The starting design is a 91-residue minibinder that lies against CheD from Vibrio caribbeanicus, mainly through its strands and a connecting loop.

Target sequence: MSKIYVPIGEYRVGNSKDVLHALLGSCVGVAILCAKKDVYGLAHCLLPSAECGQSSGDSRYVDRAIYALLDEMKLLAHEYKYANAVIAGGGNMTMPESTESNKLIGDANVREAEACLNKLGIHISHKDTLGMEGRKMIVYGLDNSCEIQMISRNSAS

Starting sequence: QRIFDFVSSMKVSDDDDDESIAEALVYVNSDNEAVLQFFNKELNEIRVERIKYDKSKESLKEAIAKLIDKVKKKYGDKLSDNFDVGFAELR

Binder Leu43 nestles among target Tyr5, His21, Ala22, Leu23 and Lys136, while binder Glu23, Leu25 and Phe39 also meet target Leu23. Binder Val28 pairs its backbone with that of target Met93. All structures and effects on binding described here are computed, not measured. Each round alters the best design so far, called the parent sequence.

## Round 1: Ala22, Leu25, Tyr27

With phenylalanine in place of both Ala22 and Leu25, and histidine in place of Tyr27, the design ranks far worse. Phe25 reaches beyond target Leu23 to Met93 and Ile151, among others, but hydrogen bonds to target His21 and Asn154 are lost. The added rings may crowd the interface, although no replacement is isolated.

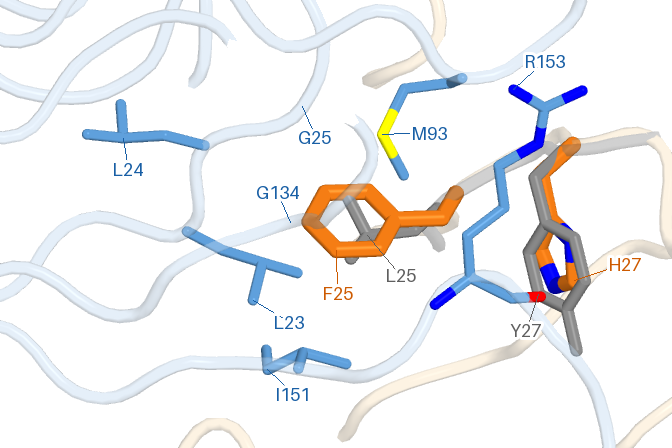
Phenylalanine in place of Leu25 and histidine in place of Tyr27 near target Leu23, Met93 and Arg153, with old side chains gray, new ones orange and target residues blue. Throughout, dashed lines are the polar contacts of just the one model drawn; some don't hold up in repeat predictions, and the text doesn't count them.

## Round 2: Ile3, Val12, Leu43

Valine in place of Ile3, with isoleucine in place of both Val12 and Leu43, brings a large predicted loss. The variant cannot be placed reliably. In the parent sequence Ile3 touches target Lys103 and Val12 has no lasting partner, so reshaping the well-surrounded Leu43 is a plausible but unproven cause.

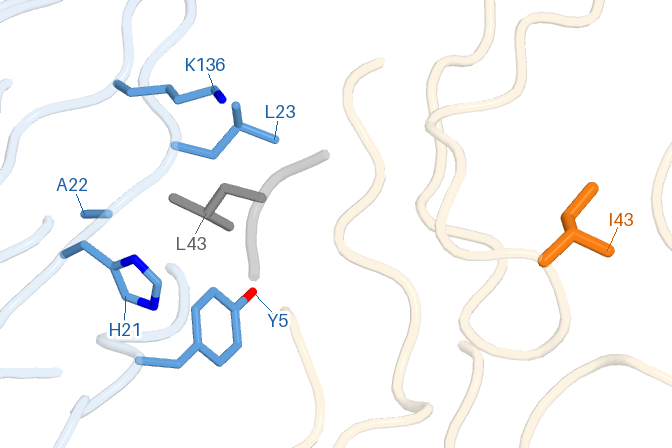
Isoleucine in place of Leu43, overlaid on the parent's pose beside target Tyr5, Leu23 and Lys136.

## Round 3: Leu25

Methionine in place of Leu25 scores level with the parent sequence, which is retained. The flexible chain keeps target Leu23 and adds Met93, Gly134 and Ile151, so wider contact alone need not help.

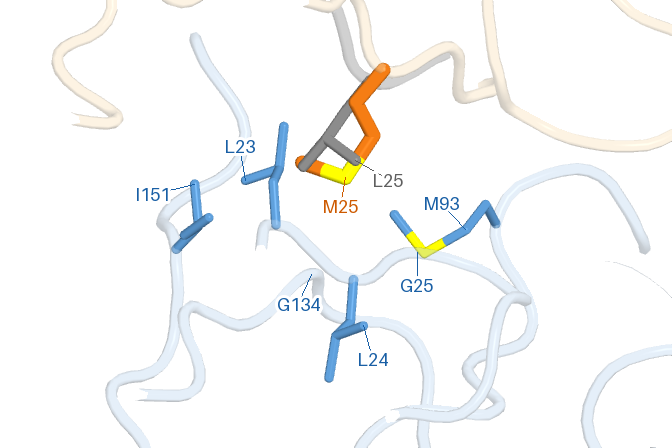
Methionine in place of Leu25, near target Leu23, Met93 and Ile151.

## Round 4: Phe4

Tyrosine in place of Phe4 leaves the ranking essentially unchanged and is not kept. On the first strand, Phe4 only grazes target Met95. Tyr4 meets target Ile105 as binder Asp5 releases it, possibly an even exchange.

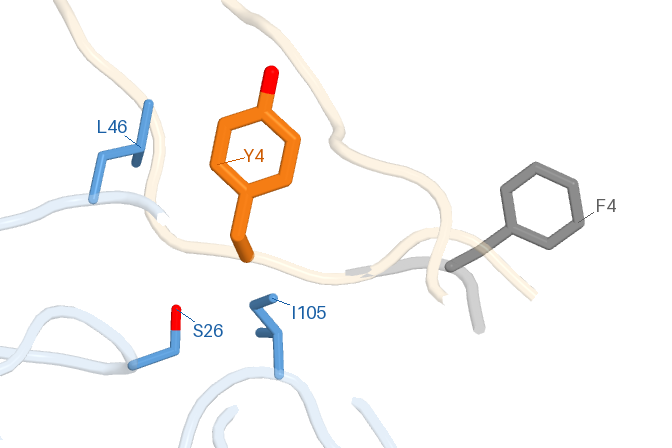
Tyrosine in place of Phe4 near target Ile105, with the old binder overlaid on the new pose.

## Round 5: Ala22

Glycine in place of Ala22 is computed to be neutral and is set aside. Either strand residue merely brushes target Tyr5. Elsewhere, hydrogen bonds gained with target Ser26 and Ile8 may offset those lost with Asn154.

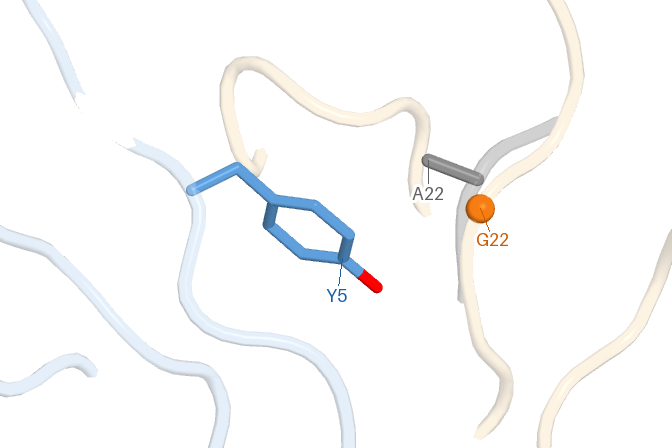
Glycine in place of Ala22, beside target Tyr5.

## Round 6: Ala22, Phe39, Leu60

Threonine in place of Ala22, glutamate in place of Phe39 and tryptophan in place of Leu60 together rank worse. The binder shifts, and its Glu23 loses a hydrogen bond to target Tyr5. Trp60 still touches target Thr94, but Glu39 gives up target Leu23. A carboxylate probably suits this nonpolar patch poorly, though its share is uncertain.

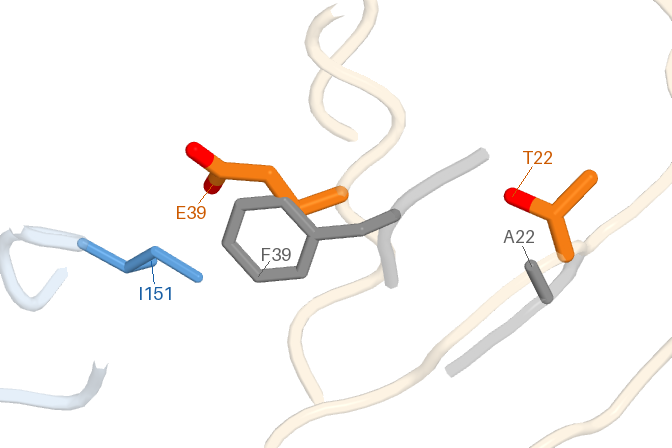
Glutamate in place of Phe39 and threonine in place of Ala22, with target Ile151 and the old binder overlaid on the new pose.

## Round 7: Ser8

With threonine in place of Ser8, the design ranks about the same, and serine stays. The extra methyl group accompanies a new contact between this loop and target Ile8, without evident benefit.

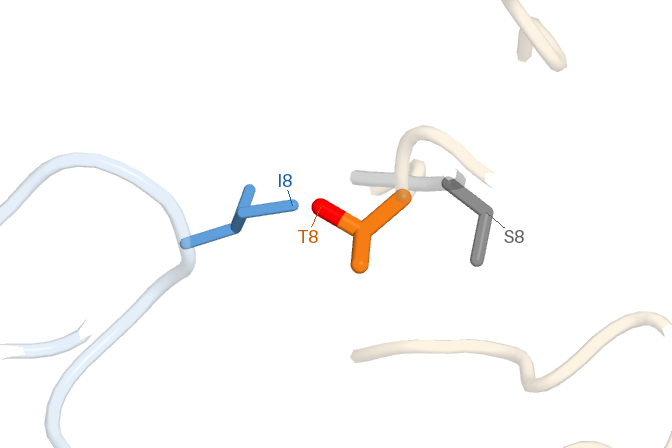
Threonine in place of Ser8, beside target Ile8.

## Round 8: Glu23

Arginine in place of Glu23 is computed to be unfavorable. It still lies against target Tyr5 but loses glutamate's hydrogen bond to that residue and its contact with target Leu23. The site seems to prefer an acceptor for the tyrosine hydroxyl, which arginine's side chain cannot supply.

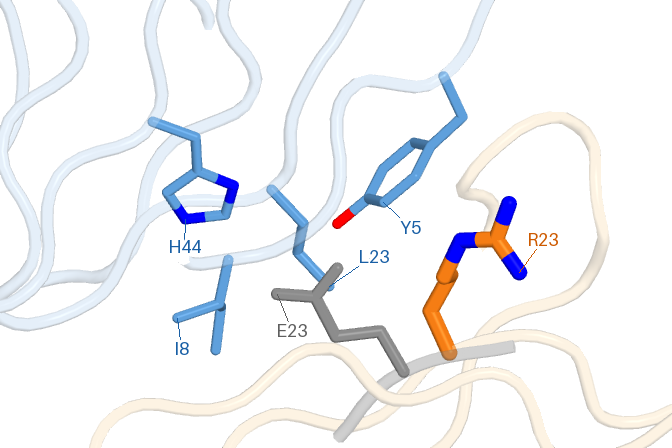
Arginine in place of Glu23, near target Tyr5, Ile8 and Leu23.

## Round 9: Ser13

Isoleucine in place of Ser13 yields neither a predicted gain nor a loss and is dropped. Neither loop residue holds a contact with the target, which probably explains the indifference.

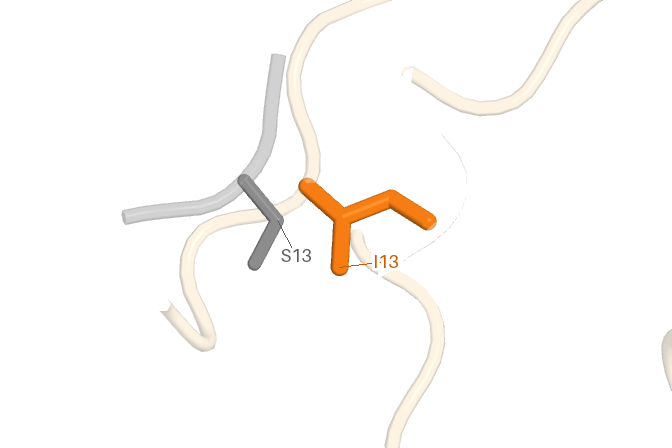
Isoleucine in place of Ser13, with no target residue near enough to draw.

## Round 10: Glu23, Ala24, Leu43

Aspartate in place of Glu23, threonine in place of Ala24 and valine in place of Leu43 score far below the parent sequence. No dependable arrangement emerges. Ala24 originally only skims the target, whereas Glu23 and Leu43 both reach target Tyr5 and Leu23, and their shorter replacements may fall short.

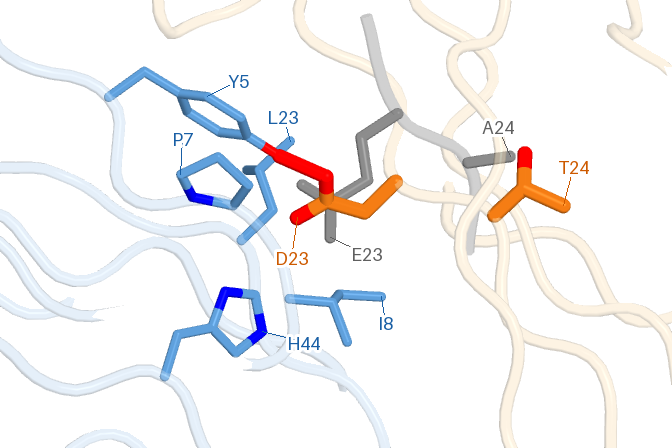
Aspartate in place of Glu23 and threonine in place of Ala24, near target Tyr5 and Leu23.

## Round 11: Phe39, Leu43, Leu90

Leucine in place of Phe39, threonine in place of Leu43 and valine in place of Leu90 rank far worse, leaving the binder's position uncertain. Each shrinks a hydrophobic contact residue: Phe39 and Leu43 cover target Leu23, and Leu90 covers target Pro48 and Ile105. Any of them could contribute.

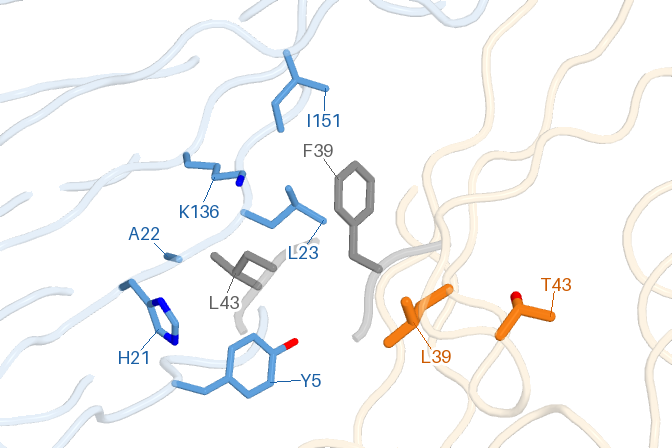
Threonine in place of Leu43 and leucine in place of Phe39, overlaid on the parent's pose near target Leu23 and Ile151.

## Round 12: Tyr27, Val28, Ser30

With phenylalanine in place of Tyr27, isoleucine in place of Val28 and aspartate in place of Ser30, the modelled interface improves, and this becomes the parent sequence. Phe27 stays against target Met93 and Arg153 but loses tyrosine's hydrogen bond to Asn154. Ile28 preserves valine's backbone bonds and its contact with target Thr94, while Asp30 has no steady partner. These contacts do not explain the gain, and no single replacement can be credited.

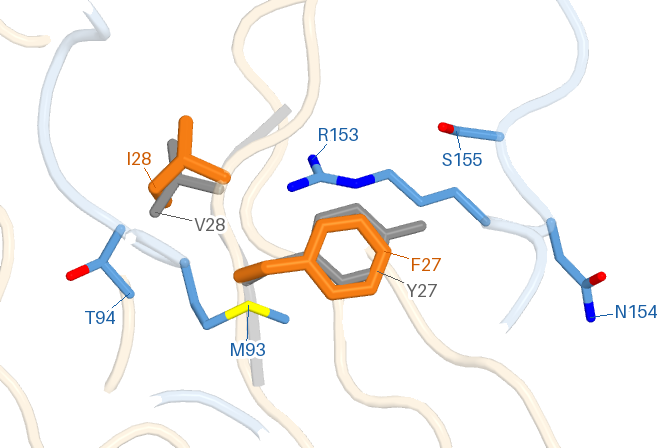
Phenylalanine in place of Tyr27 and isoleucine in place of Val28, near target Met93, Thr94 and Arg153.

## Round 13: Leu43

Glycine in place of Leu43 produces a large predicted loss. Leucine's contacts with target Tyr5, His21, Ala22 and Leu23 vanish, as does the backbone hydrogen bond to Lys136, which glycine only grazes. Made alone, this replacement supports the inference that leucine anchors the loop.

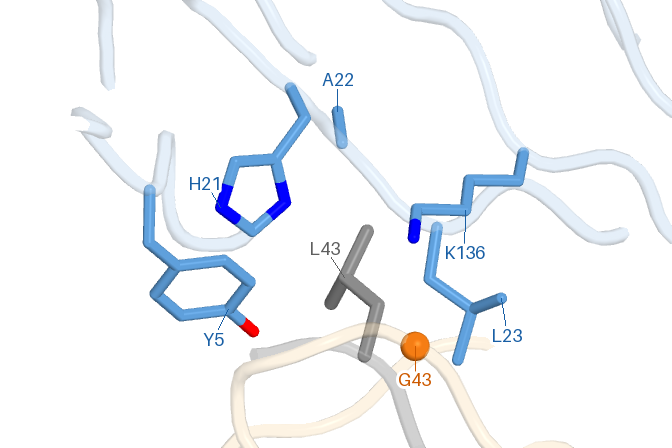
Glycine in place of Leu43, near target Tyr5, His21, Leu23 and Lys136.

## Round 14: Ser8

With glycine in place of Ser8, the modelled interface deteriorates. In the current parent sequence, unlike the starting one, Ser8 hydrogen-bonds to target Ser26 and touches Met93. Glycine loses these interactions and the binder shifts, perhaps because the hydroxyl is gone and the loop is more flexible.

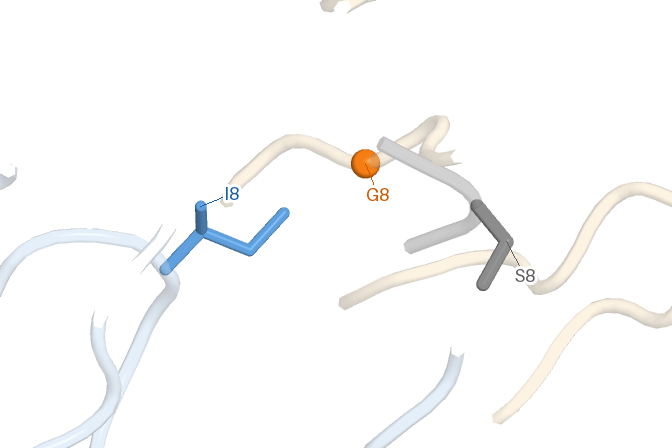
Glycine in place of Ser8 near target Ile8, with the old binder overlaid on the new pose.

## Round 15: Phe6, Lys41, Leu43

Glutamine in place of Phe6, tyrosine in place of Lys41 and glutamate in place of Leu43 are computed to be strongly unfavorable. No trustworthy placement results. Phe6 previously meets target Thr94, and Lys41 target Tyr5 and His21. Charge in leucine's largely nonpolar site is a likely contributor, but the effects cannot be separated.

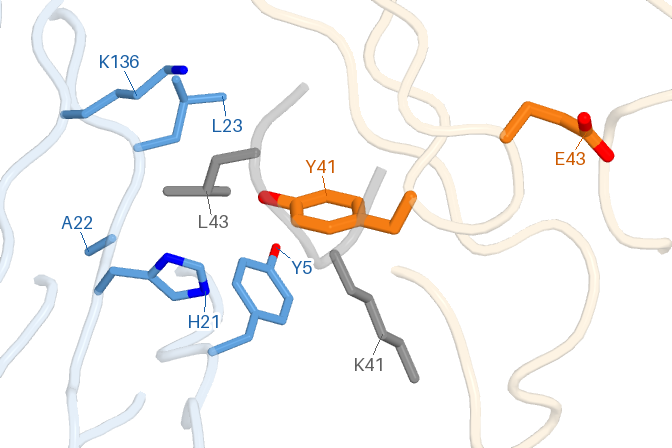
Glutamate in place of Leu43 and tyrosine in place of Lys41, overlaid on the parent's pose near target Tyr5, His21 and Lys136.

## Round 16: Ser9

Aspartate in place of Ser9 scores above the parent sequence and is kept. This second-strand residue retains target Ile8 and adds hydrogen bonds to the backbone of target Gly25, Ser26 and Cys27 and to the Ser26 side chain. A carboxylate can accept bonds from successive backbone amides, which probably explains the gain. Binder Phe4 also gains a backbone bond with target Lys103.

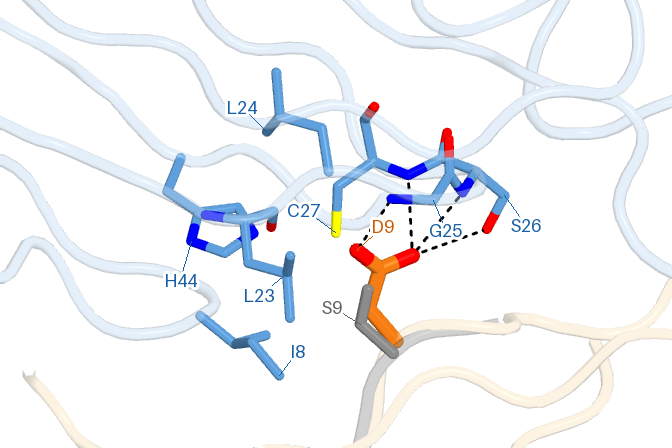
Aspartate in place of Ser9, near target Ile8, Gly25, Ser26 and Cys27.

## The resulting design

The best design combines Asp9, Phe27, Ile28 and Asp30. It ranks far better than the start, and its interface is predicted with confidence.

Final sequence: QRIFDFVSDMKVSDDDDDESIAEALVFINDDNEAVLQFFNKELNEIRVERIKYDKSKESLKEAIAKLIDKVKKKYGDKLSDNFDVGFAELR

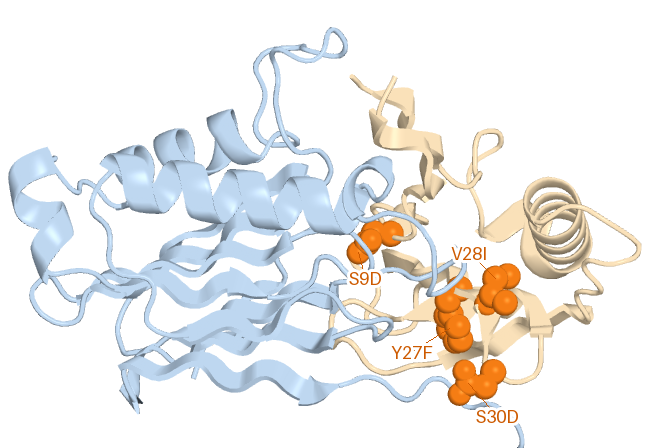
The final complex, with the target pale blue, the binder pale orange and side chains that differ from the start as orange spheres.

Against CheD, the predictions favor leucine at binder position 43, beside target Tyr5 and Leu23, and aspartate at position 9, facing the target loop from Gly25 to Cys27. They also favor binder Ser8 as a hydrogen-bond partner for target Ser26, and binder Glu23 as one for target Tyr5. Hydrophobic residues at binder positions 25 and 39 cover target Leu23. Binder Phe27 and Ile28 lie along target Met93, though their advantage is shown only jointly with Asp30.

The predictions argue against glycine at binder position 8, arginine at 23 and removal of Leu43. Every variant lacking that leucine ranks far worse, although only glycine is tested alone.